The target, a universal stress protein from Bacillaceae: MIKNILLAGDGSQHSLRACEKAVYIAERTDGAEITLIHVVDDLPSRTDVMDEEMNPRDIPDHRKKRVQALINIMEETQVPFHVKHVFGEPGPTIVREANDMGADLVVIGSRGLNQFQQMVLGSVSHKVAKRAKCAVMIVK

The starting binder: NEEEEELTEEEAKELLDRFYEKLDKLTKEPEGSREEIIEMIKAFIKKAKRRKNERLYEFFKLALEYYQ

Predicted starting complex, target first:
Amino acid sequence: MIKNILLAGDGSQHSLRACEKAVYIAERTDGAEITLIHVVDDLPSRTDVMDEEMNPRDIPDHRKKRVQALINIMEETQVPFHVKHVFGEPGPTIVREANDMGADLVVIGSRGLNQFQQMVLGSVSHKVAKRAKCAVMIVK
Amino acid sequence: NEEEEELTEEEAKELLDRFYEKLDKLTKEPEGSREEIIEMIKAFIKKAKRRKNERLYEFFKLALEYYQ
Repeated sequence: MIKNILLAGDGSQHSLRACEKAVYIAERTDGAEITLIHVVDDLPSRTDVMDEEMNPRDIPDHRKKRVQALINIMEETQVPFHVKHVFGEPGPTIVREANDMGADLVVIGSRGLNQFQQMVLGSVSHKVAKRAKCAVMIVK
Repeated sequence: NEEEEELTEEEAKELLDRFYEKLDKLTKEPEGSREEIIEMIKAFIKKAKRRKNERLYEFFKLALEYYQ
């Protein structure tokens, strides 16, 4: 049974479509919930590091907004969801989170923001499909 | 201990600027090495710790985790 869905998103069109598929599955599965993981594959800016109101590991609001469209989609549903923003390398981070939370399904777009249109499968989705211990749905 | 005085705000900005300048140079080199980036970050960690700047220390540790 699919109850713990890990949705990987970066705000790309592929991640938006991945979010829609995750919601579709969750809405039709009693007890399902979605965890959106947003891996920020970049270091904090100079300004962010010097901001006394923030821990250096905190993700600033302007970066969090990249996945706001995904959050909006999930908010319009009755599906329980959680959002995690973390700095890190996307592939390994997504795999580690899937394993740590005991995900039943990872849902991820086939490509991300920085992938060429000619690619069928981006490096992140390929790494996740190869290394995750659970089912992986790659959404085009 | 004046040799180990805490970084002033301006000194912290300068140290951070120098870090980003070196990082940018190393990441743009065609034959750049992840190991060179890691060793550079380790040097900045030592500096931040010795100069008692916890904020930069945590940031440079985050940077190390990112590249390791």

The site was a largely looped stretch of the target from Asp41 to Arg57, with a short helix carrying Arg46, Val49 and Met50, plus a neighbouring patch around Phe87. The binder met it mainly with its first and third helices. Every structure and binding outcome here came from computation rather than measurement. Each step made swaps in the baseline, the best binder so far, and only swaps that improved on it were carried forward.

The first step, swapping arginine 55 to valine, glutamate 58 to aspartate and tyrosine 67 to isoleucine, was predicted to leave the binder far less potent than the baseline. No reliable pose emerged. On the third helix, Arg55 had hydrogen-bonded to the target's backbone at Val49, Asp51 and Met54. Valine's side chain cannot do that, making it the likeliest culprit.

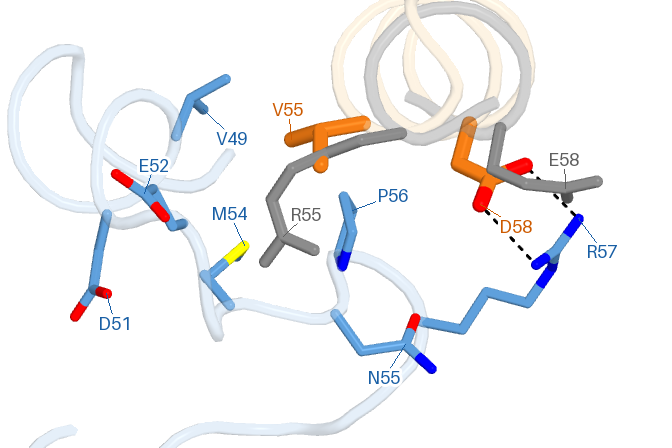
Arginine 55 to valine and glutamate 58 to aspartate near target Val49, Asp51, Met54 and Arg57, with old side chains gray, new ones orange and target residues blue. Only one of the repeated predictions is pictured each time, with dashes for its possible hydrogen bonds; some don't hold up in repeat predictions, and the text doesn't count them.

According to the prediction, isoleucine 41 to threonine with leucine 62 to isoleucine made the binder better at holding the target. Binder position 41, on the second helix, made no lasting contact either way. Ile62 kept leucine's contacts with target Pro44 and Arg57 but traded Phe87 for Pro56, which the binder's Glu58 now also pressed against. A snugger fit on that proline may have helped. This became the baseline.

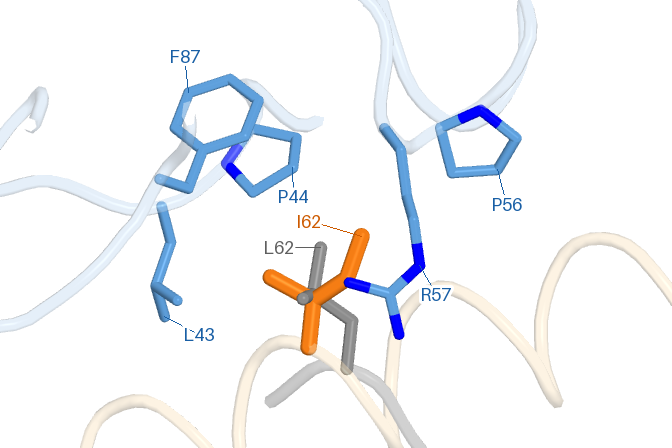
Leucine 62 to isoleucine among target Pro44, Pro56, Arg57 and Phe87.

The computed outcome for tyrosine 20 to aspartate, arginine 55 to tryptophan and alanine 63 to methionine was a large loss. The complex could not be modelled with confidence. Tyr20, on the first helix, had hydrogen-bonded to the backbone of target Pro44 and leaned on Arg46, while Ala63 had sat against target Leu43. Shortening the tyrosine, crowding the alanine's spot or disrupting Arg55's backbone bonds could each have done harm.

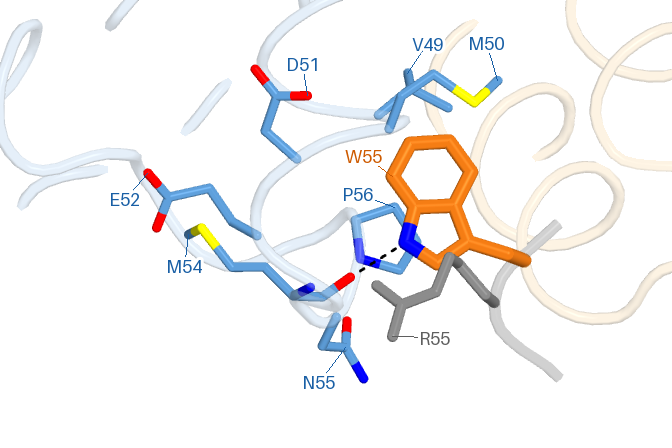
Arginine 55 to tryptophan beside target Val49, Asp51, Met54 and Pro56.

Aspartate 17 to serine, glutamate 21 to aspartate and glutamate 65 to glutamine were expected to cut potency sharply, and gave no dependable pose. Asp17 and Glu65 had formed salt bridges with target Arg46 and Arg57, respectively. Neutral side chains cannot supply that charge pairing, which probably mattered more than shortening the peripheral Glu21.

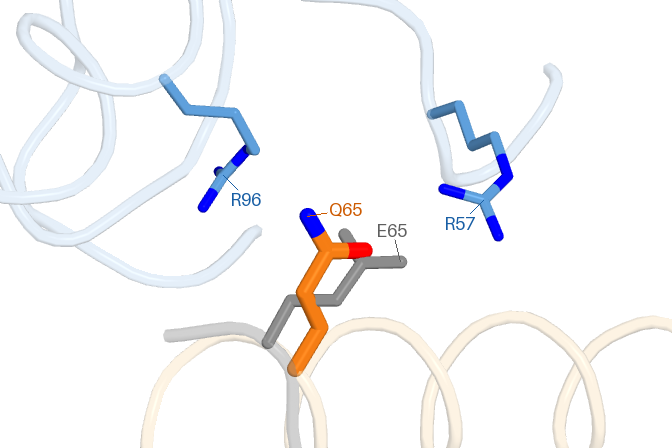
Glutamate 65 to glutamine near target Arg57 and Arg96.

With isoleucine 62 to tyrosine and tyrosine 67 to methionine, the modelled hold on the target was much worse, and the pose was uncertain. Tyr67 had only grazed target Leu43, but Ile62 had nestled among target Pro44, Pro56 and Arg57, where a long aromatic side chain may not have fitted.

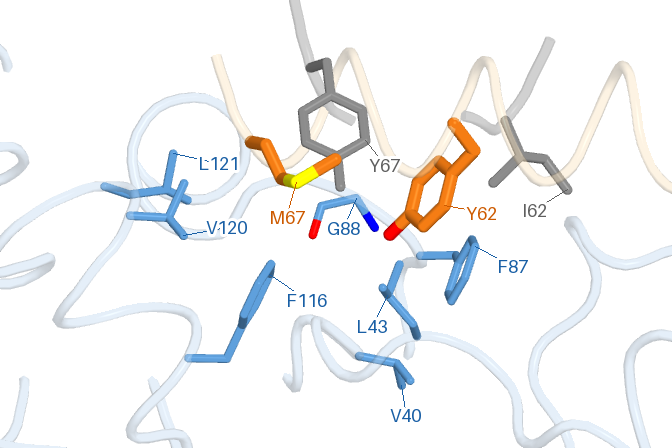
Isoleucine 62 to tyrosine and tyrosine 67 to methionine, with target Val40, Leu43 and Phe87.

Alanine 12 to glycine, lysine 13 to glutamate and phenylalanine 59 to tyrosine came out as a heavy predicted loss, without a trustworthy pose. Ala12 and Lys13 had just brushed target Met50, while Phe59 had rested on target Pro44 and Val49. A hydroxyl may have been unwelcome on that nonpolar surface, though glycine can also loosen a helix, and glutamate added negative charge near an acidic loop.

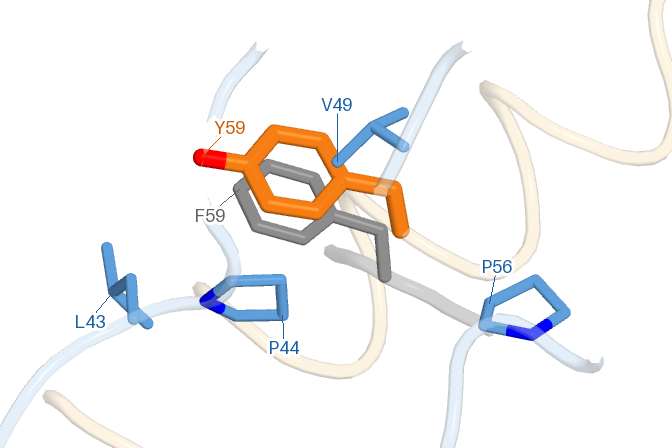
Phenylalanine 59 to tyrosine beside target Leu43, Pro44, Val49 and Pro56.

Glutamate 9 to lysine, arginine 55 to lysine and lysine 61 to methionine were computed to make the binder more potent. Position 9 went from skimming target Met50 to forming a salt bridge with target Glu52. Lys55 made fewer contacts than arginine but still hydrogen-bonded to the target's backbone at Val49, Asp51 and Met54, and position 61 stayed marginal. The charge reversal at 9 plausibly suited this acidic loop, though it was not tested alone. All three swaps joined the baseline.

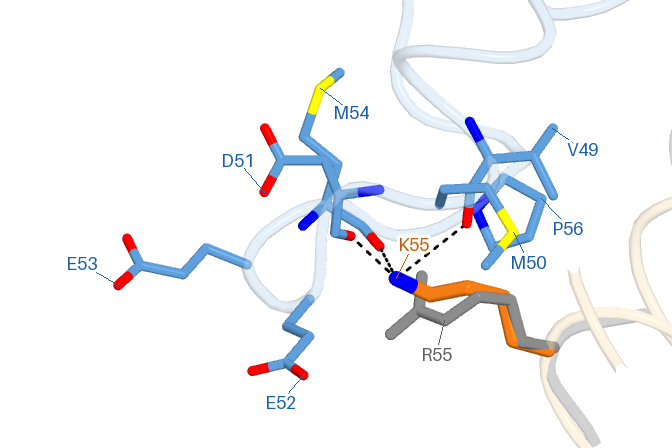
Arginine 55 to lysine against target Val49, Asp51, Glu52 and Met54.

By the prediction, phenylalanine 59 to methionine, isoleucine 62 to tyrosine and tyrosine 66 to tryptophan left the binder far worse at holding on. No convincing pose was found. Tyr66 had hydrogen-bonded to target Asp41 and lain against Asp41, Asp42, Leu43 and Gly88. Tryptophan lacks that hydroxyl, and with Phe59 and Ile62 also reshaped, much of the third helix's fit was probably disturbed.

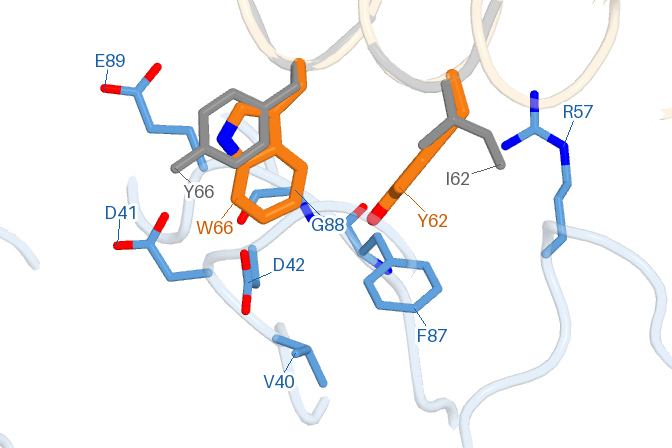
Tyrosine 66 to tryptophan and isoleucine 62 to tyrosine, overlaid on the earlier pose, near target Asp41, Arg57 and Phe87.

For glutamate 58 to tryptophan, phenylalanine 59 to methionine and glutamate 65 to glutamine, the computed result was a steep loss with no settled pose. In the baseline, both glutamates had paired with target Arg57. Removing their charges, along with the ring that covered target Pro44 and Val49, offered a likely explanation.

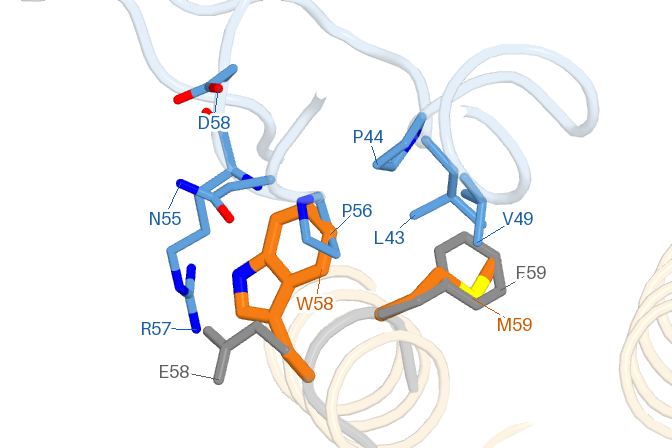
Glutamate 58 to tryptophan and phenylalanine 59 to methionine, overlaid on the earlier pose, near target Pro44, Val49 and Arg57.

Glutamate 65 to lysine with tyrosine 66 to phenylalanine rendered the binder far less potent in the model. Lys65 lost the salt bridge to target Arg57 and found no stable partner. Phe66 kept tyrosine's packing and added target Phe87, but gave up the hydrogen bond to target Asp41, while Ile62 slipped off target Pro44. Ring packing apparently could not make up for these losses.

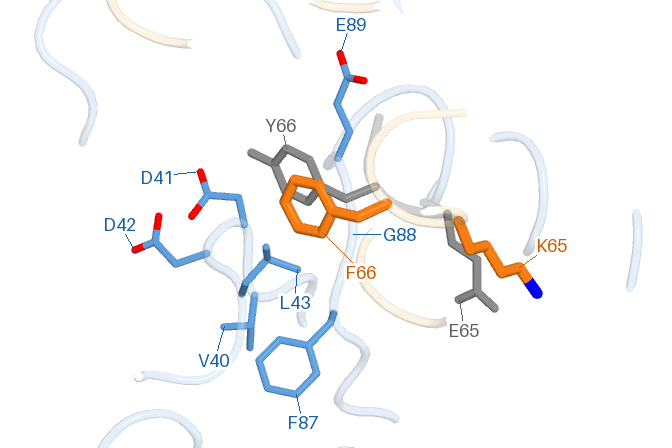
Tyrosine 66 to phenylalanine and glutamate 65 to lysine near target Asp41, Leu43 and Phe87.

The prediction for glutamate 58 to aspartate and tyrosine 66 to leucine was a much poorer hold. The shorter Asp58 still touched target Pro56 but no longer reached Arg57. Leu66 lost the hydrogen bond to target Asp41 and the contact with Asp42. Ile62 shifted from target Pro44 to Phe87, Ala63 left target Leu43, and a salt bridge between binder Arg34 and target Glu89 disappeared, suggesting that the disruption had spread.

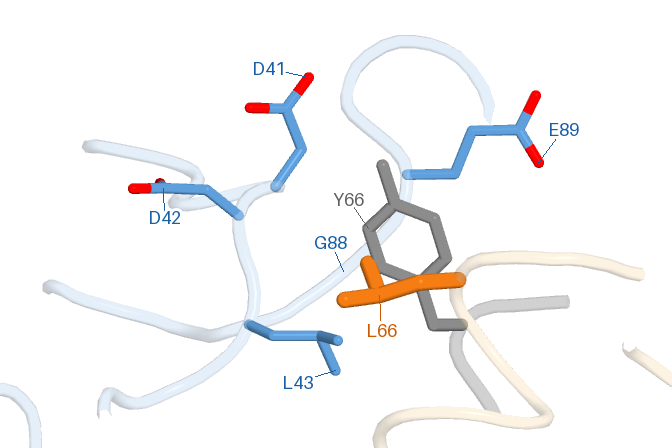
Tyrosine 66 to leucine beside target Asp41, Asp42, Leu43 and Gly88.

Glutamate 58 to aspartate with tyrosine 67 to phenylalanine amounted to a large predicted loss, and the pose was unreliable. Since Tyr67 had scarcely met target Leu43, suspicion fell on aspartate's shorter reach toward target Arg57, although an indirect role for the tyrosine remained possible.

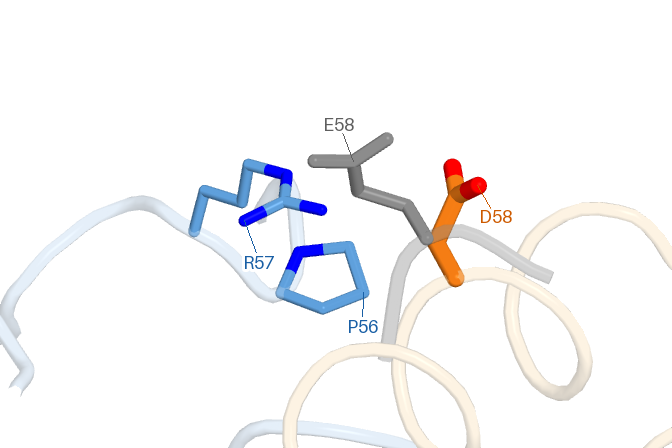
Glutamate 58 to aspartate near target Pro56 and Arg57.

Alanine 12 to leucine, glutamate 21 to aspartate and threonine 27 to lysine, all on the first helix, were expected to raise potency. Leu12 settled onto target Met50, which alanine had hardly reached, and this nonpolar contact was the most plausible benefit. Asp21 only brushed target Arg46, and Lys27 had no steady partner. Elsewhere, Tyr20 picked up target Leu43 and Tyr66 target Glu89, while Leu16 let go of target Arg46. This design became the baseline.

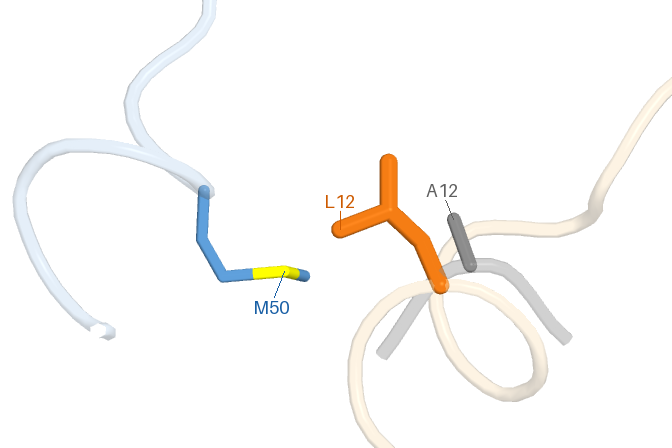
Alanine 12 to leucine beside target Met50.

According to the model, isoleucine 62 to asparagine and tyrosine 67 to glycine made the binder much worse at holding the target, leaving no credible pose. Polar asparagine was probably a poor substitute against the rings of target Pro44 and Pro56, and glycine may have frayed the helix end.

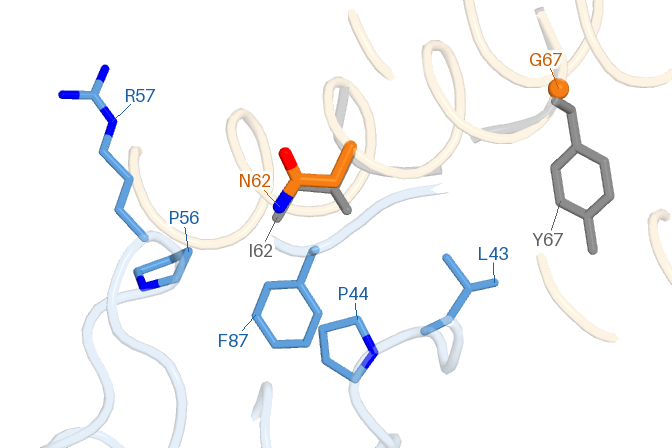
Isoleucine 62 to asparagine and tyrosine 67 to glycine, with target Leu43, Pro44, Pro56 and Arg57.

The computed outcome for glutamate 58 to lysine, glutamate 65 to alanine and tyrosine 66 to leucine was a major loss. The pose was doubtful, but these swaps removed both acidic partners of target Arg57, put a like charge beside it and took away the hydroxyl that had bonded to target Asp41.

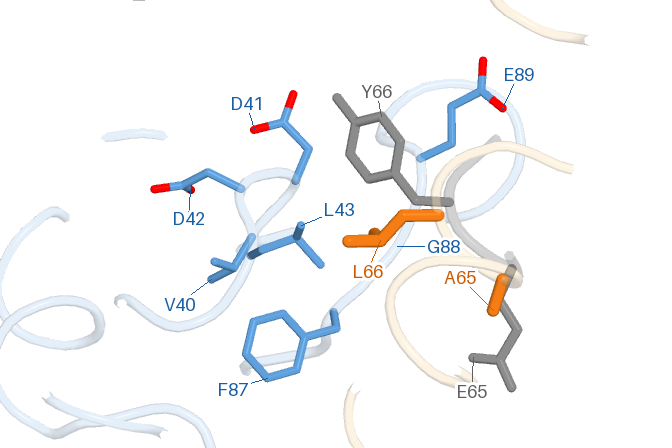
Tyrosine 66 to leucine and glutamate 65 to alanine near target Asp41, Leu43 and Gly88.

Glutamate 11 to glutamine and lysine 22 to glutamine left predicted potency about equal to the baseline's. Neither first-helix position made lasting contact with the target, before or after, which likely explained the indifference. The swaps were not kept.

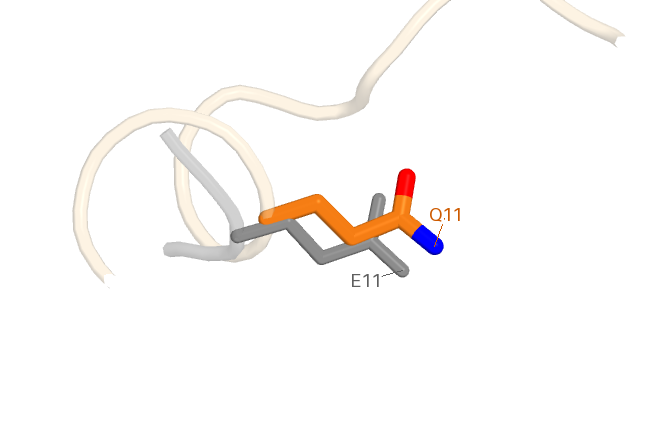
Glutamate 11 to glutamine, with no target residue close enough to draw.

Leucine 16 to serine, alanine 63 to valine and tyrosine 66 to methionine greatly weakened the predicted hold. Leu16 had covered target Val49 and Met50, whereas serine only skimmed Val49. Val63 stayed on target Leu43, but Met66 lost the bond to target Asp41. Tyr20 moved from target Leu43 onto Pro44, Ser45 and Val49, and Lys55 released target Val49, hinting that the central packing had rearranged.

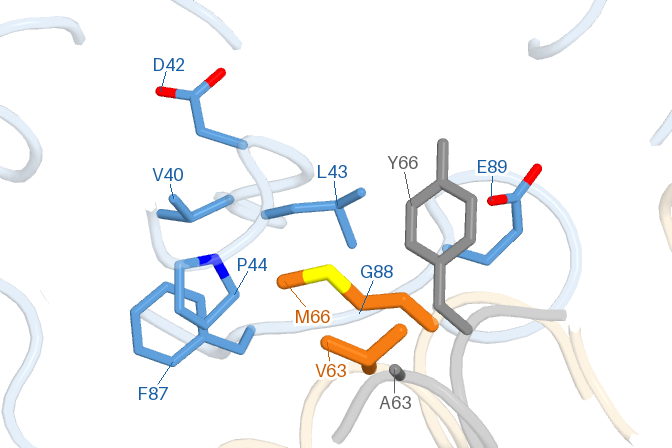
Tyrosine 66 to methionine and alanine 63 to valine near target Asp42, Leu43 and Gly88.

Lysine 55 to glutamine, glutamate 58 to aspartate and phenylalanine 59 to tyrosine added up to a large computed loss. Gln55 preserved the backbone hydrogen bonds but lacked lysine's charge and its packing on target Val49. Asp58 again fell short of target Arg57, Tyr59 lost target Pro56, and Tyr20 left target Leu43. Those backbone bonds were seemingly not enough by themselves.

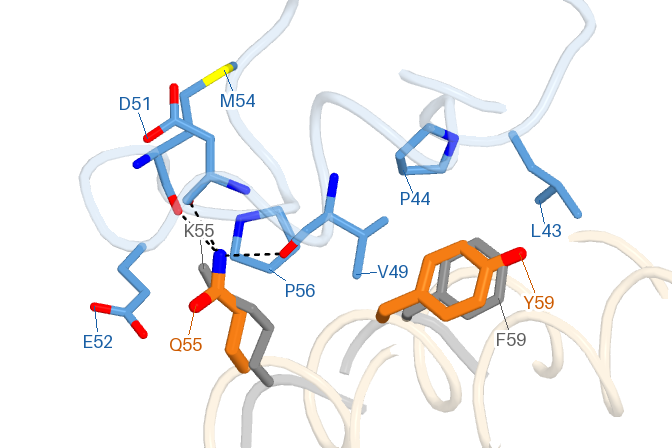
Lysine 55 to glutamine and phenylalanine 59 to tyrosine among target Pro44, Val49, Asp51 and Pro56.

The best design overall was the baseline reached in step 13, predicted to bind far better than the start, with a confidently modelled interface. Relative to the start, it carried Lys9, Leu12, Asp21, Lys27, Thr41, Lys55, Met61 and Ile62.

Its sequence: NEEEEELTKEELKELLDRFYDKLDKLKKEPEGSREEIIEMTKAFIKKAKRRKNEKLYEFFMIALEYYQ

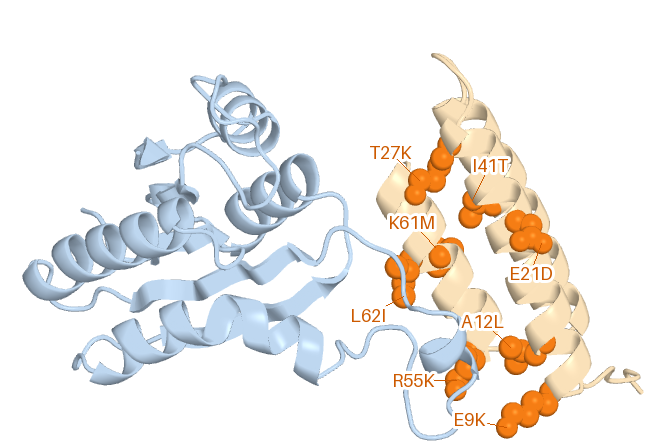
The whole final complex, with the target pale blue, the binder pale orange and side chains that differ from the start as orange spheres.

Because swaps always came in groups, the lessons for individual positions are inferences. The predictions favored nonpolar packing framed by matching charges. On the binder's first helix, that meant Leu12 and Leu16 on target Met50, with Tyr20 reaching the backbone of target Pro44. Lys9 and Lys13 also lay against Met50 in the final model, where Lys9's earlier salt bridge was absent. On the third helix, it meant Phe59 and Ile62 over the target's Pro44 and Pro56, and a small Ala63 against target Leu43.

Around that core, the predictions favored Asp17 for target Arg46, full-length glutamates at 58 and 65 for target Arg57, and Arg34 for target Glu89. They also favored a long, positive hydrogen-bond donor at 55 for the target's loop backbone, and tyrosine at 66, offering both a ring and a hydroxyl for target Asp41. What they argued against was shortening or neutralizing those charged side chains, putting polar or oversized residues into the nonpolar core, and replacing Tyr66.